Side-chain swaps in a minibinder against an HxlR family regulator

The target was an HxlR family transcriptional regulator from Bacteroidota, with this sequence: MEEKVQTLTEKCSKTILSVHDAMDILNGRWKITIIGALFLGKMRFTDLLREINGISGKMLSRELKDLEINQLVTRTILNTQPIGVEYELTEYGRTLENVLKALSAWGTDHRKRITGK

The starting minibinder had this sequence: MTLEELVERIPNPTDRERGRRILENYEAGALTAEESLALYEELAKQADPETAARIKPVIARMEELVRREAEANQ

Folding the sequences together gives this model.
Amino acid sequence: MEEKVQTLTEKCSKTILSVHDAMDILNGRWKITIIGALFLGKMRFTDLLREINGISGKMLSRELKDLEINQLVTRTILNTQPIGVEYELTEYGRTLENVLKALSAWGTDHRKRITGK
Amino acid sequence: MTLEELVERIPNPTDRERGRRILENYEAGALTAEESLALYEELAKQADPETAARIKPVIARMEELVRREAEANQ
């Protein structure tokens, strides 16, 4: 009885810590939008800058660096003609697809519940 | 002289276009100053001597920008 209660308490603590780990990566105005754009395939920096309304080059660079450090994207400098920088989701980064779909479904239902729309 | 003006002085038209592209990506935020410097150094290494000489002022300016970015990150 006590062992089961302690095990459940440990499970809850581990679950919350795991959610915090995910939120540490997904926090930020732009990371989810960038990941979403890259699901369609690899994109050049200038394409991302054009496709993501309102992001500055400095902010895009910062967000992409964070995603790269977390192993969610790979960055390639193309020393070809034209020279450019290209980004692609890693295989690990693609595993976020189901996470983002679940968040989207919940958020849609939540907004509808709160606004009545 | 601006970086753009220095790049436009590169005599070889193919190397000048490559220099323009490096600068465009740096100004857009796609490349850091360090990465841009490395690309200009590689361009100079592969260029004829006249073109390499014209890239040297670009390299010098990029070295200054690398230093400034390193200070800003502290």

All structures and binding effects here were model predictions, and experiments might show something different.

The first variant carried p.Lys56Glu, reversing a charge in the binder's fourth helix, where the lysine had no lasting contact with the target. It ranked lower than the starting design, which remained the incumbent. The variant could not be placed reliably on the target, and the contacts did not explain why.

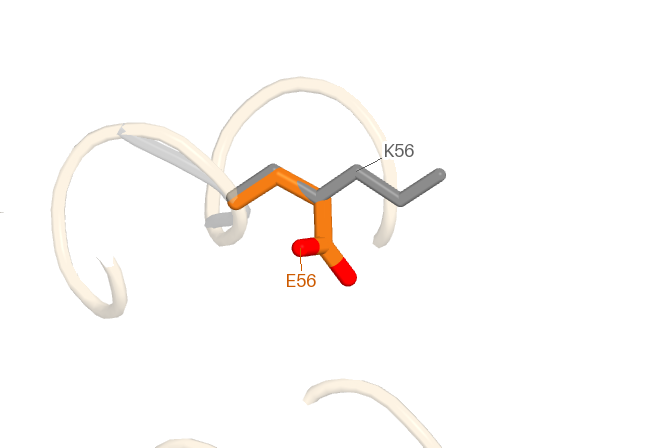
The p.Lys56Glu swap overlaid on the starting pose, old side chain gray and new one orange, with no target residue (blue in close-ups) near enough to draw. Each close-up shows one of several predicted models, with close polar atoms joined by dashes; the text goes by what most predictions agree on, which may be fewer bonds.

Next came p.Arg18Met with p.Ala30Arg. Arg18, in the binder's second helix, hydrogen-bonded to target Asn79 and lay against target Ile83. Ala30, in the following loop, nestled against target Phe45 and Val85 while its backbone hydrogen-bonded to target Arg75. The pair was predicted to weaken binding greatly. No dependable complex emerged, perhaps because methionine could not make arginine's hydrogen bond, or because a long, charged side chain suited the hydrophobic patch poorly.

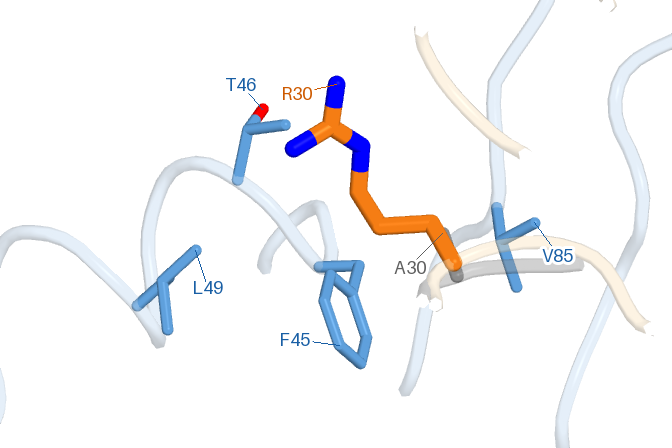
The p.Ala30Arg swap overlaid on the starting pose, with target Phe45, Thr46, Leu49 and Val85.

Another variant combined p.Arg21Gln, at a second-helix arginine resting on target Pro82, with p.Ala30Met, at the alanine touching target Phe45 and Val85. It ranked far lower, and its placement was uncertain. Methionine is hydrophobic, so size may have been the trouble in the loop, although this pair alone could not assign blame.

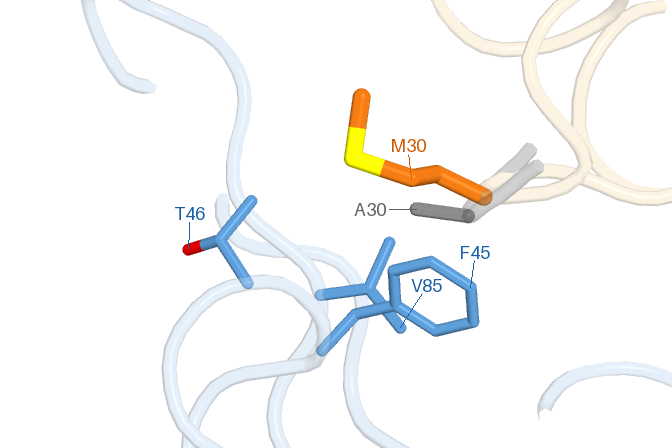
The p.Ala30Met swap beside target Phe45, Thr46 and Val85.

Then p.Ala30Arg was paired with p.Ala28Asn. Binder Ala28, at the end of the second helix, only grazed target Phe45, Leu49 and Gly57. Predicted binding diminished, and no clear binding mode appeared. Both swaps put polar groups near hydrophobic target side chains, a plausible mismatch.

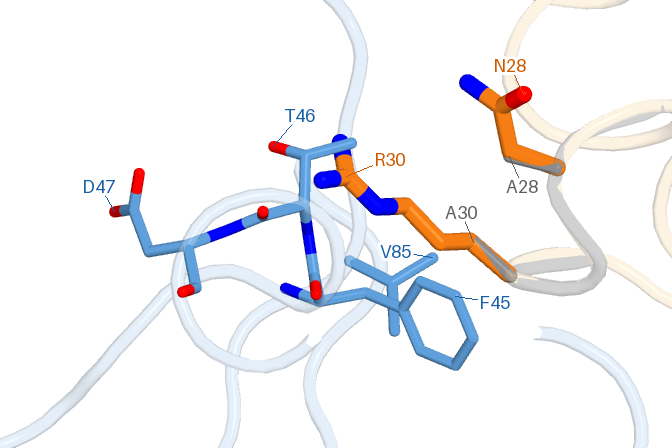
The p.Ala30Arg and p.Ala28Asn swaps overlaid on the starting pose, near target Phe45, Thr46, Asp47 and Val85.

The same lightly engaged alanine changed in p.Ala28Leu, together with p.Glu42Ser, at a third-helix glutamate that just brushed target Asn79. This variant was predicted to strengthen binding greatly and became the incumbent, carrying both swaps forward. Binder Leu28 now leaned on target Leu49, and binder Ser42 hydrogen-bonded to target Asn79. Leucine probably buried hydrophobic surface that alanine could hardly reach, but either swap might have supplied the gain.

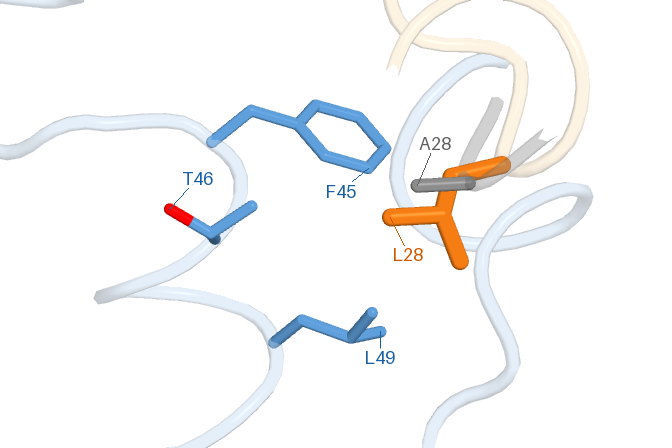
The p.Ala28Leu swap with target Phe45, Thr46 and Leu49.

On that background came p.Ala30Phe and p.Leu39Tyr. The alanine still met target Phe45 and Val85, while Leu39, in the binder's third helix, lay against target Ile77 and Asn79. The variant ranked far lower and had no trustworthy docked position. Two aromatic rings may have crowded places that fitted smaller side chains.

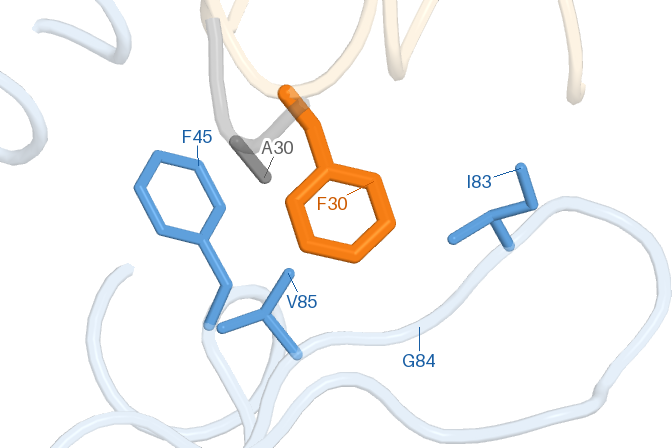
The p.Ala30Phe swap among target Phe45, Ile83, Gly84 and Val85.

The next variant joined p.Ala30Met in the loop to p.Glu35Trp in the third helix, where the glutamate formed a salt bridge with target Arg75 and touched target Ile77. Binding was predicted to weaken sharply, with the arrangement of the chains left unresolved. Tryptophan cannot form that salt bridge, which may have compounded any crowding from methionine.

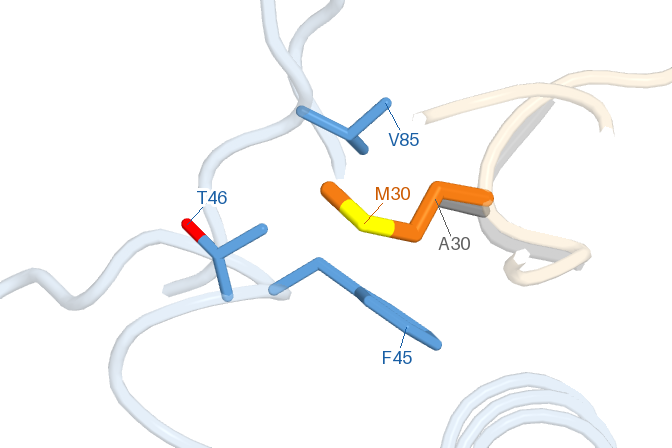
The p.Ala30Met swap overlaid on the incumbent's pose, with target Phe45, Thr46 and Val85.

Then p.Asn25Arg accompanied p.Leu39Tyr. In the incumbent, Asn25 of the second helix skimmed target Thr46, Ile83, Gly84 and Val85. This combination ranked far lower, without a reliable fit to the target. Both replacements were larger, so lack of room was one possible cause.

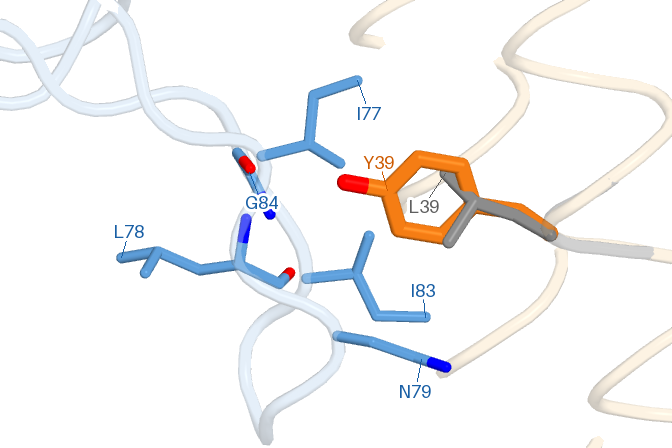
The p.Leu39Tyr swap overlaid on the incumbent's pose, near target Ile77, Leu78, Asn79 and Ile83.

Two aspartates arrived with p.Arg18Asp and p.Ala30Asp, replacing the arginine that lay on target Ile83 and the alanine against target Phe45 and Val85. They were predicted to diminish binding severely. No convincing complex formed, plausibly because a short, charged side chain is costly to strip of water against hydrophobic surface.

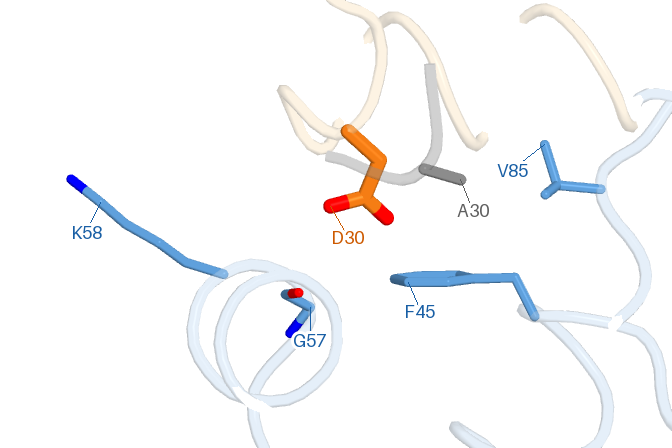
The p.Ala30Asp swap overlaid on the incumbent's pose, with target Phe45, Gly57, Lys58 and Val85.

The swaps p.Leu39Val and p.Glu69Asp shortened the leucine touching target Ile77 and Asn79 and a fourth-helix glutamate with no stable target contact. The ranking was essentially unchanged, and the incumbent stayed. Binder Val39 met target Ile83 instead, while the aspartate remained unengaged. One hydrophobic contact seemed to have been traded for another.

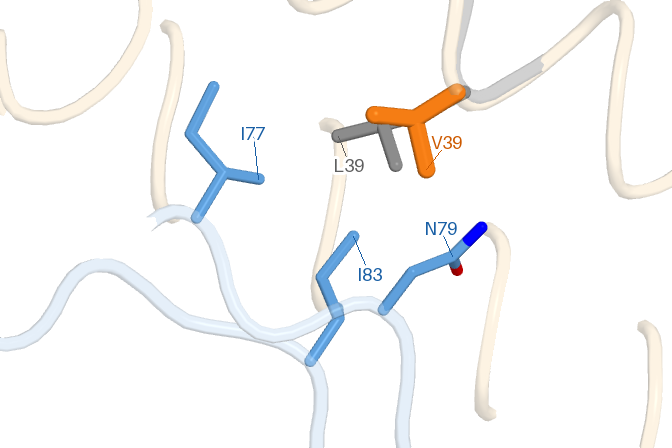
The p.Leu39Val swap with target Ile77, Asn79 and Ile83.

In the second helix, p.Asn25Asp and p.Leu28Asn replaced the lightly touching asparagine and the leucine on target Leu49. Predicted binding weakened greatly. The aspartate made only glancing contacts, while binder Asn28 lay against target Phe45 and Gly57 and hydrogen-bonded through its backbone to target Ser61. Binder Gly29 lost its own bond to that serine, and binder Ala30 lost its packing against target Val85. The new contacts apparently came at the expense of the loop's fit.

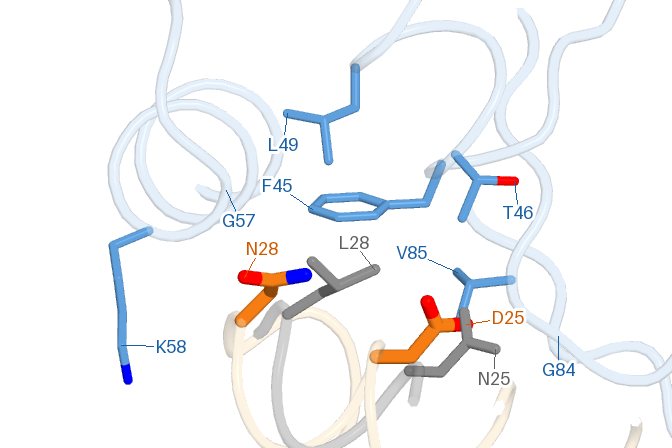
The p.Leu28Asn and p.Asn25Asp swaps near target Phe45, Thr46, Leu49, Gly57 and Val85.

The same two residues changed in p.Asn25Gly and p.Leu28Met. This variant ranked far lower, and its position on the target was unclear. Glycine may have loosened the helix, and flexible methionine may have sat less snugly than leucine against target Leu49.

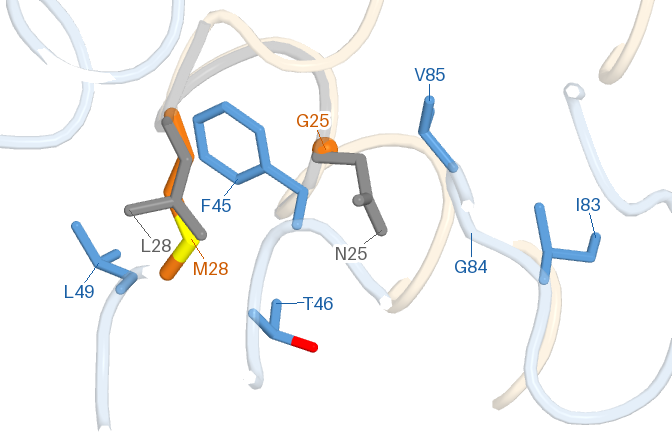
The p.Leu28Met and p.Asn25Gly swaps overlaid on the incumbent's pose, near target Phe45, Leu49, Ile83 and Val85.

Next, p.Asn25His and p.Ala30Arg altered two binder residues bordering target Val85. A large drop in predicted binding followed, with no credible bound arrangement. The result fitted the idea of a cramped site around the alanine, though histidine's share was unknown.

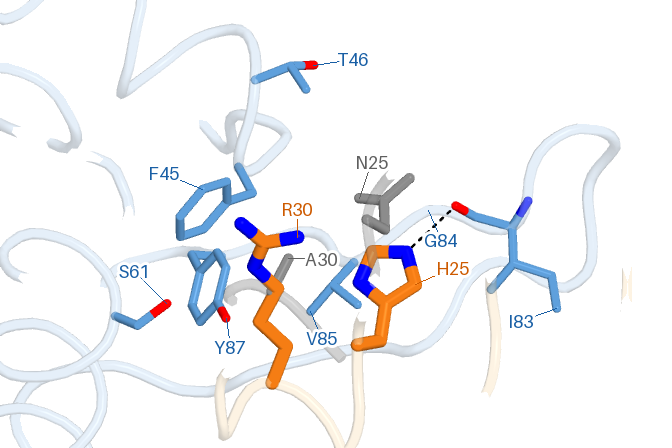
The p.Ala30Arg and p.Asn25His swaps among target Phe45, Ser61, Ile83, Val85 and Tyr87.

Then p.Leu39Tyr was made alone, at the leucine against target Ile77 and Asn79. It ranked lower. The tyrosine contacted target Ile77 and Ile83 and hydrogen-bonded to the backbone of target Leu78, but binder Arg18, Ala30 and Leu31 lost their packing against target Ile83, Val85 and Ile77, respectively. The larger ring probably made its own contacts by displacing others.

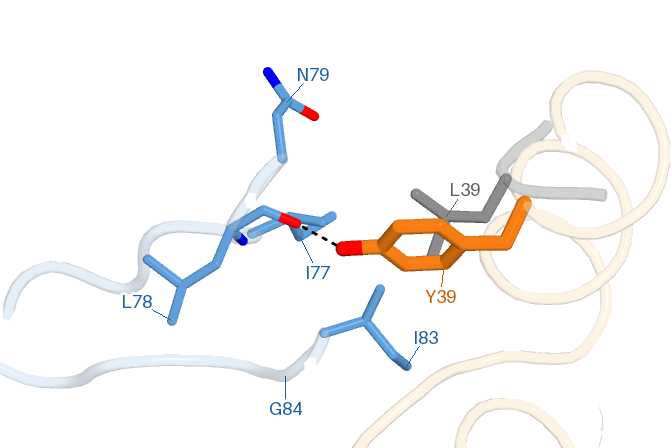
The p.Leu39Tyr swap with target Ile77, Leu78, Asn79, Ile83 and Gly84.

With p.Asn25Gln and p.Ala30Tyr, both the asparagine skimming the target and the alanine on target Phe45 and Val85 grew larger. The pair was predicted to diminish binding greatly and gave no well-defined complex. Excess bulk in the loop was again a likely contributor.

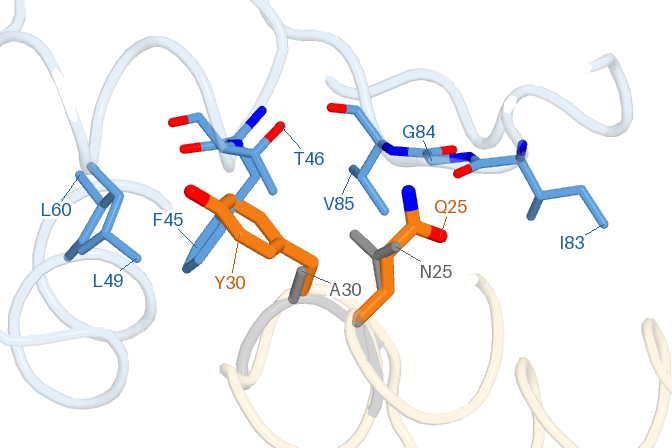
The p.Ala30Tyr and p.Asn25Gln swaps overlaid on the incumbent's pose, near target Phe45, Leu49, Leu60 and Val85.

The swap p.Arg21Gln was also made alone, at the arginine resting on target Pro82. It was predicted to boost binding, and this variant became the incumbent. Glutamine kept the proline contact and added a hydrogen bond to the backbone of target Ile83. Binder Arg18 gained hydrogen bonds to target Asn79 and the backbone of target Thr80, while binder Ser42 lost its bond to that asparagine. The shorter amide probably let the helix settle against the target's loop. In hindsight, p.Ala30Met looked the likelier culprit in their earlier pairing, although the background had differed.

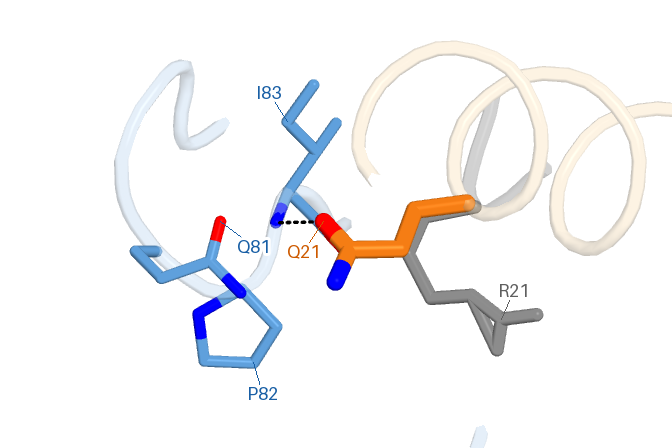
The p.Arg21Gln swap beside target Gln81, Pro82 and Ile83.

With the glutamine retained, p.Lys45Arg changed a third-helix lysine that had no persistent target contact. The variant ranked lower. Arginine kept the charge and likewise stayed unengaged, so the contacts offered no explanation.

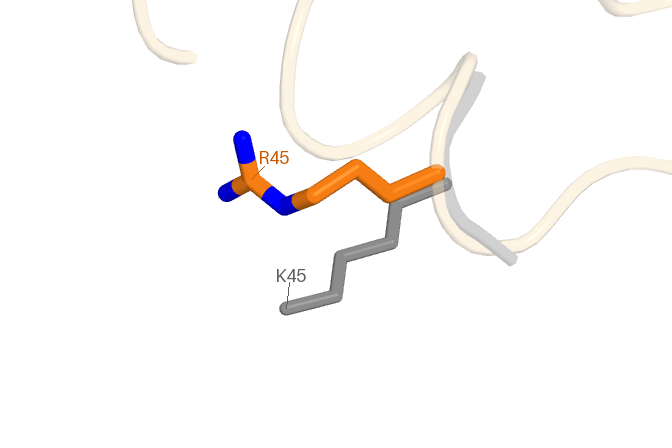
The p.Lys45Arg swap, with no target residue close enough to draw.

Then p.Leu28Phe replaced the leucine on target Leu49, and p.Ser42Glu restored glutamate where serine now only grazed target Asn79. Together they were predicted to weaken binding. Phenylalanine spread across target Phe45, Thr46 and Leu49, while glutamate just brushed target Asn79. The ring may have fitted less well despite touching more, or the returning charge may have been unfavorable.

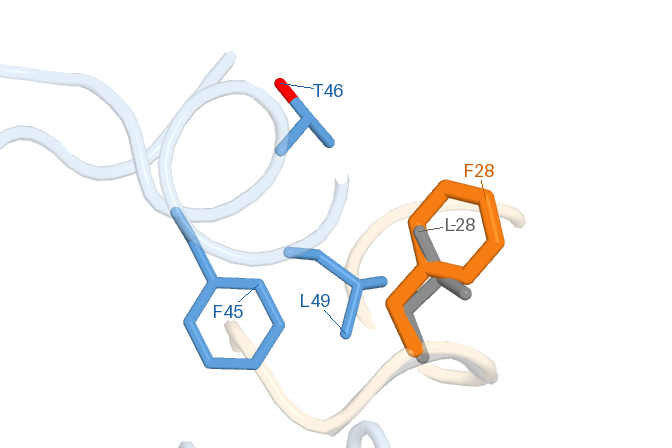
The p.Leu28Phe swap with target Phe45, Thr46 and Leu49.

The best design overall carried p.Arg21Gln, p.Ala28Leu and p.Glu42Ser. It ranked far higher than the start, with a confidently predicted interface and this sequence: MTLEELVERIPNPTDRERGRQILENYELGALTAEESLALYESLAKQADPETAARIKPVIARMEELVRREAEANQ

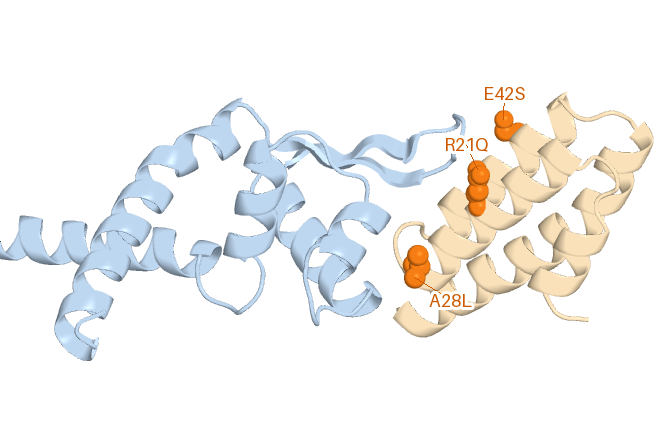
The final complex, target pale blue and binder pale orange, with side chains that differ from the start as orange spheres.

The predictions favored a binder that met the target's loop from Asn79 to Ile83 with hydrogen-bonding side chains, Arg18 and Gln21, backed by binder Ile22 against target Ile83. They also favored aliphatic packing, with binder Leu28 on target Leu49, binder Leu31 on target Ile77 and Val85, and binder Leu39, for which valine seemed tolerable, on target Ile77 and Asn79. The best design kept binder Glu35 paired with target Arg75, and it kept the small binder residues Gly29 and Ala30, whose backbones bonded to target Ser61 and Arg75, respectively. Serine at binder position 42 stayed too, though its own value was never isolated.

The predictions disfavored tyrosine at binder position 39 and every variant that enlarged Ala30 or replaced Arg18, Asn25, Leu28 or Glu35, although those latter swaps always came in pairs. Even swaps at two binder lysines without steady target contacts ranked lower. Above all, the predictions favored leaving the binder's compact loop seated on target Phe45 and Val85, and new contacts did not pay when that fit was disturbed.